# Nanobody variants against a DUF1476 protein

Target, a DUF1476 domain-containing protein from Rhodobacterales: MTTFDDREAAYEAKFVHDAEMEFLAQASRNKHIAFWAAALLGMTAEEAVRYAKDIIRVDLEEGGEKAVLAKLMADLKGERTEERVRQLMGEFLVEARERASKGEIRSML

Starting nanobody: QLQLVESGGGLVQAGGSMRLSCAASRNIRYYLVGWHRQAPGKQRELVAKILFDATNYADSVKGRFTISRDNTKNTVYLQMNSLKVEDTAVYYCAAYDVETGTAYWGQGTQVTVSS

The site was mostly helical. Target F35, W36, L88 and F92 offered hydrophobic surface, while K31, R80, R84, E91 and E95 supplied charge. Numbering runs sequentially along each chain, not by an antibody scheme.

All structures and binding effects here were computed rather than measured. Each mutant carried two binder swaps made on the incumbent, the best design so far, and swaps were carried forward only where stated.

## CDR2 and CDR1 along the helices

The first mutant combined F52→Y and D53→L. F52 had rested against target L88, E91 and F92, while D53 had hydrogen-bonded to target W36 and formed salt bridges with R80 and R84. This variant was predicted to be a far weaker binder than the start. No reliable pose emerged, plausibly because leucine cannot pair with the arginines.

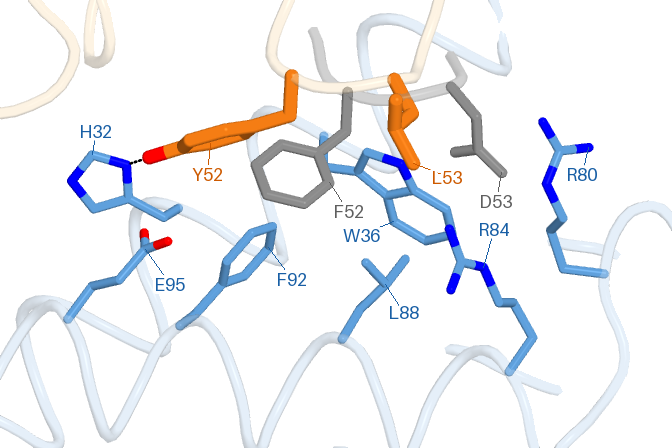
F52→Y and D53→L near target W36, R80, R84 and F92, with old side chains gray, new ones orange and target residues blue. In every panel, a dashed line is a polar contact in that particular model; the text follows the consensus of the predictions, so the two can differ.

D53→G and A54→S changed that aspartate and an alanine lying against target W36 and L40. The resulting binder was modelled as far looser than the incumbent. Its placement was uncertain, and lost charge pairing was again a possible cause.

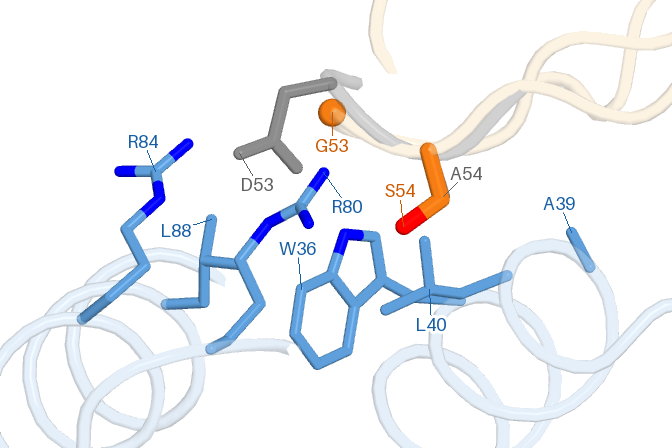
A54→S and D53→G overlaid on the earlier pose, near target W36, L40, R80 and R84.

Y30→G came with N56→Y. Y30 had hydrogen-bonded to target E91 and leaned on F92 and E95, and N56 had touched target G42. Predicted affinity declined steeply from the incumbent's. Y56 still met target G42, but G30 only grazed target H32, making the missing ring the likelier cause.

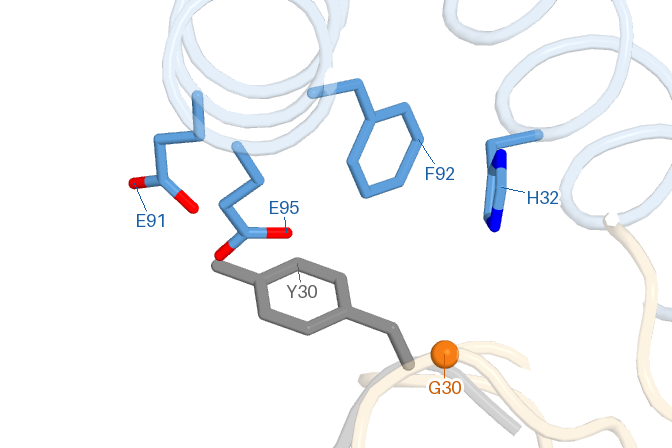
Y30→G beside target H32, E91, F92 and E95.

L51→F and A54→Y enlarged two residues touching target W36, with L51 also meeting target F35. The mutant was computed to bind far more weakly than the incumbent. It could not be placed reliably, though crowding by either ring was conceivable.

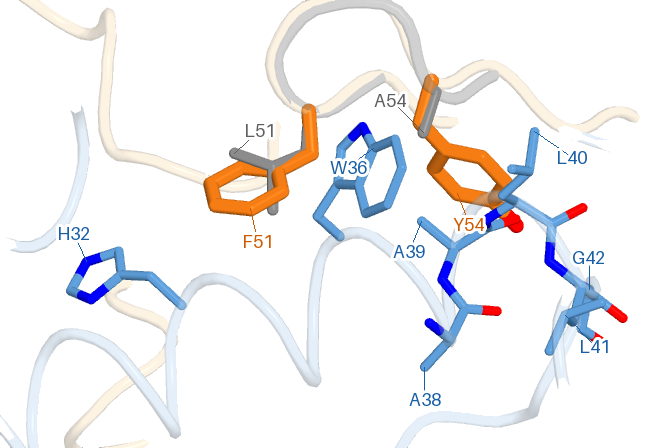
A54→Y and L51→F overlaid on the earlier pose, near target W36, A39 and L40.

## CDR3 and the flanks of the site

A54→G trimmed the methyl beside target W36 and L40. Its partner, E99→N, replaced a glutamate that had hydrogen-bonded to target S28 and K31 and touched target R99 and I105. The resulting binder was predicted to be far tighter, and it became the incumbent with both swaps.

G54 only brushed the target. N99 kept both hydrogen bonds without the packing, and binder Y30 gained a backbone hydrogen bond to target H32. Shorter side chains may have allowed better seating, but neither swap could be credited alone.

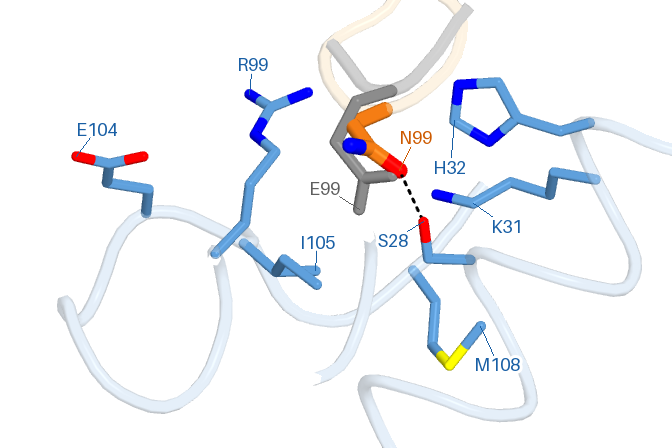
E99→N among target S28, K31, H32, R99 and I105.

D53→M and Y96→V replaced the partner of target R80 and R84 and a ring resting on target F35. Expected affinity fell far below the new incumbent's. No dependable pose was found, and losing either the charge or the ring could have been responsible.

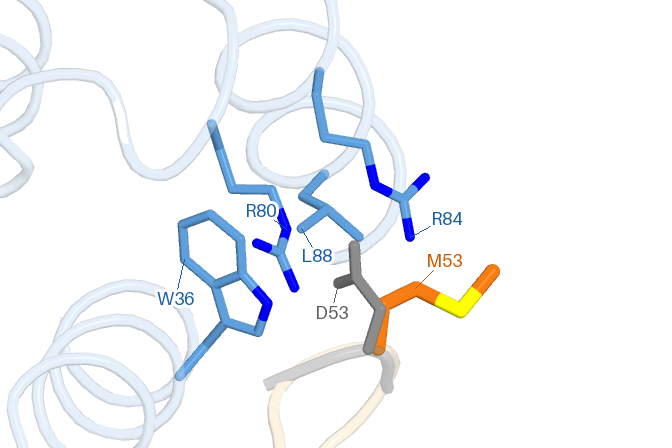
D53→M overlaid on the earlier pose, near target W36, R80, R84 and L88.

I28→L and R29→N altered CDR1, where I28 had made no lasting contact and R29 had formed a salt bridge with target E91. This variant was modelled as a far weaker binder than the incumbent. Neither new residue engaged the target steadily, and binder Y30 lost its hydrogen bond to target E91. The arginine had probably helped hold the loop against this acidic patch.

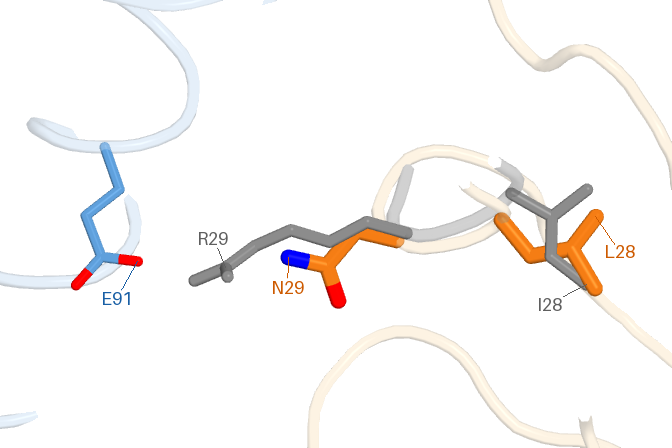
R29→N and I28→L near target E91.

V98→I and N99→W altered CDR3. V98 had nestled against target K31, H32 and F35, and N99 had hydrogen-bonded to target S28 and K31. The resulting binder was predicted to be about as tight as the incumbent, which stayed.

I98 kept the packing and made a backbone hydrogen bond to target K31. W99 bonded to target S28 and the S107 backbone, and spread over target H32, E95, R99 and I105. The contacts did not explain why this broader footprint brought no gain.

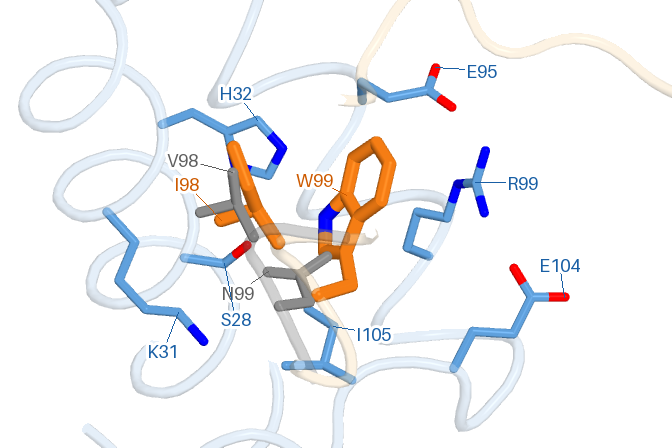
N99→W and V98→I among target S28, K31, H32, E95, R99 and I105.

## The aromatic patch and its polar borders

Y30→D and F52→E put acids in place of two rings that had shared target E91 and F92. Computed affinity dropped sharply from the incumbent's. The nanobody took a different pose, with D30 salt-bridged to target K53 and E52 to target R50, K53 and R57. Lost packing and repulsion from the target's glutamates probably disfavored the original site.

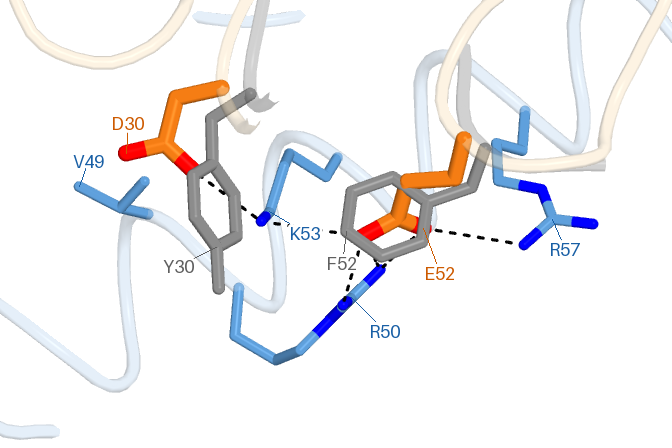
F52→E and Y30→D near target R50, K53 and R57, with the old binder overlaid on the new pose.

F52→I removed the ring beside target L88 and F92, while T55→F enlarged a residue that had skimmed target A39 and L40. The mutant was predicted to be a much weaker binder than the incumbent. Without a trustworthy pose, the cause remained unresolved.

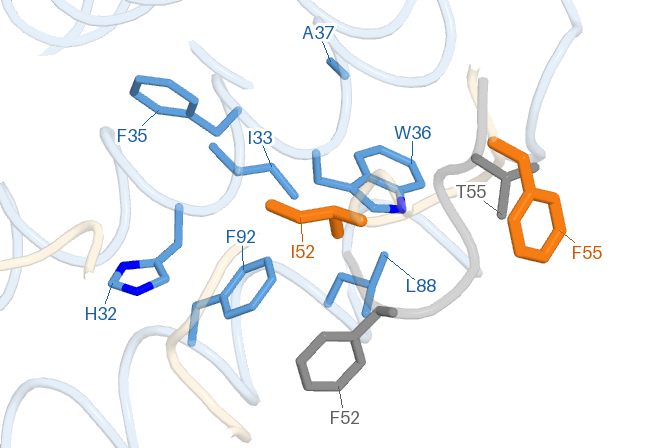
F52→I and T55→F overlaid on the earlier pose, near target F35, W36, L88 and F92.

G54→L added bulk where glycine had brushed target W36, A39 and L40, and N99→Q lengthened the partner of target S28 and K31. The resulting binder was modelled as far looser than the incumbent. Its pose was uncertain, but crowding at binder position 54 would also fit the earlier serine and tyrosine results.

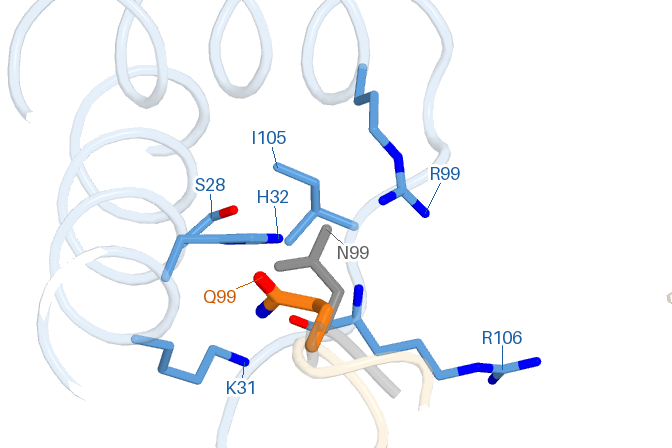
N99→Q overlaid on the earlier pose, near target S28, K31 and H32.

Y30→G removed the ring lying on target F92 and E95, while N99→E restored the starting residue beside target S28 and K31. Predicted affinity showed a large decline from the incumbent's. E99 formed a salt bridge with target K31, but G30 scarcely reached target H32, and binder F52 lost contact with target E91. As before, the missing tyrosine was a likely contributor.

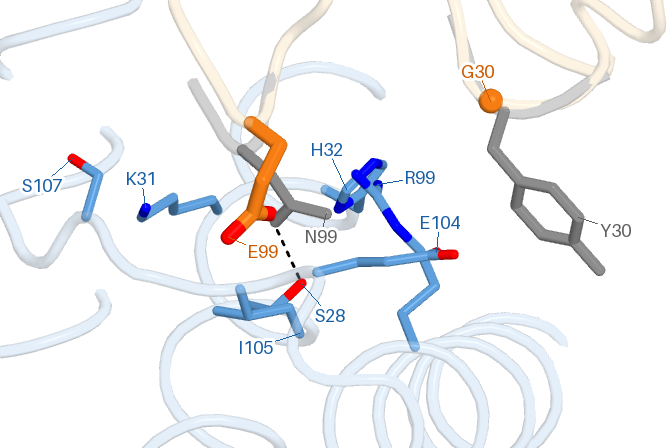
N99→E and Y30→G with target S28, K31, H32, R99 and I105.

Y30→H and D53→Y changed the ring beside target E91 and F92 and the acid beside target R80 and R84. This variant was computed to be a far weaker binder than the incumbent. No convincing pose appeared, as with every earlier replacement of D53, suggesting that its carboxylate mattered.

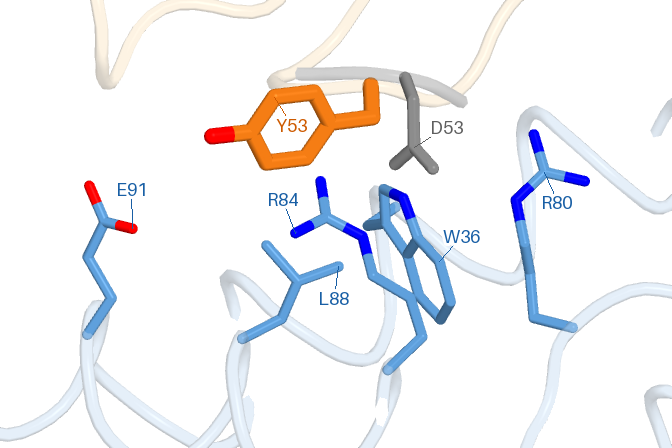
D53→Y overlaid on the earlier pose, near target W36, R80 and R84.

F52→L and Y96→G removed two rings, the former against target L88, E91 and F92, the latter against target F35. The resulting binder was expected to be far looser than the incumbent. L52 retained only target F92, G96 made no steady contact, and binder Y30 lost its bond to target H32. Reduced hydrophobic burial was the likely cost.

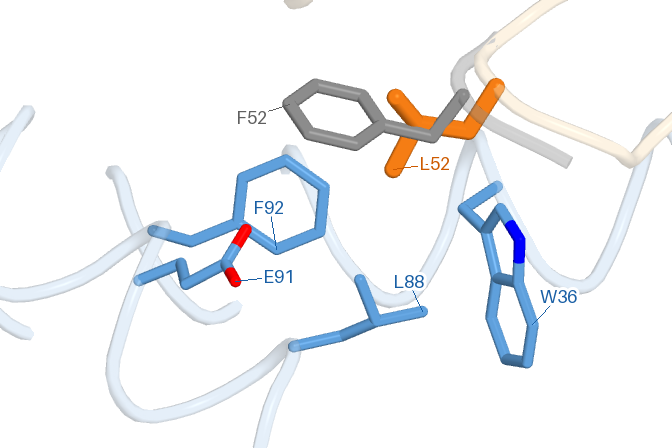
F52→L beside target W36, L88, E91 and F92.

D53→K reversed the charge facing target R80 and R84, and N99→D made the partner of target S28 and K31 acidic. Modelled affinity fell steeply from the incumbent's. The complex had no reliable arrangement, plausibly because the arginines repelled the lysine.

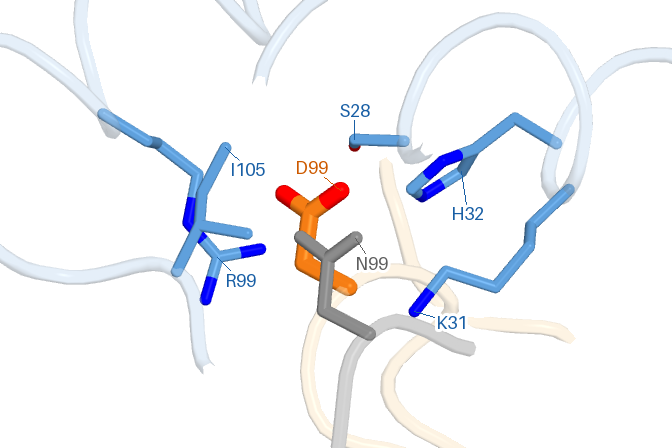
N99→D overlaid on the earlier pose, near target S28, K31 and R99.

L32→V shortened a residue that had grazed target F35, and L51→F enlarged one seated on target F35 and W36. The mutant was predicted to be a stronger binder than the incumbent, and both swaps were kept.

V32 and F51 retained those partners. Binder R29 and Y30 gained a salt bridge and a hydrogen bond, respectively, to target E95, while Y30 gave up its hydrogen bonds to target H32 and E91. Phenylalanine may suit the target's aromatic pair, and its earlier poor showing may have reflected the accompanying A54→Y. Its effect could not be separated from that of V32.

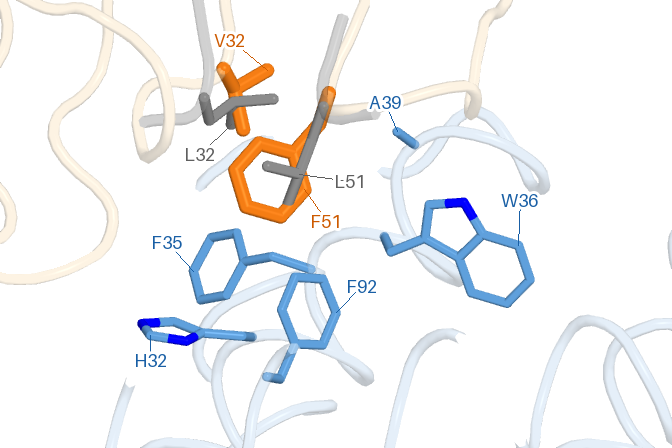
L51→F and L32→V among target H32, F35, W36, A39 and F92.

## The whole interface

The best design carried L32→V, L51→F, A54→G and E99→N. It had a confidently modelled interface and was predicted to bind far better than the start.

Final sequence: QLQLVESGGGLVQAGGSMRLSCAASRNIRYYVVGWHRQAPGKQRELVAKIFFDGTNYADSVKGRFTISRDNTKNTVYLQMNSLKVEDTAVYYCAAYDVNTGTAYWGQGTQVTVSS

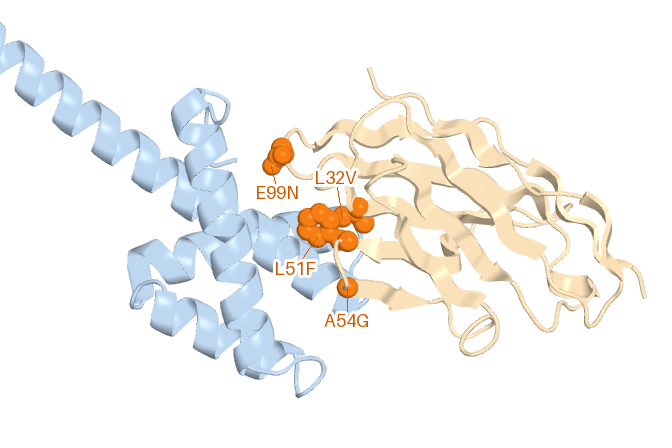
The final complex, with the target pale blue, the binder pale orange and side chains that differ from the start as orange spheres.

The predictions favored an aromatic core, with binder Y30 and F52 against target F92, F51 against target F35 and W36, and Y96 against target F35. Around it they favored complementary charges: binder D53 facing target R80 and R84, and binder R29 facing target E91 or E95. Glycine at binder position 54 did well together with asparagine at 99, as did valine at 32 with phenylalanine at 51. Positions 98 and 99 accepted larger side chains without benefit.

Because swaps came in pairs, these preferences remain inferences. The predictions argued against replacing binder D53 or R29, adding bulk at position 54, stripping the rings from 30, 52 or 96, and placing acids at 30 and 52 beside the target's glutamates.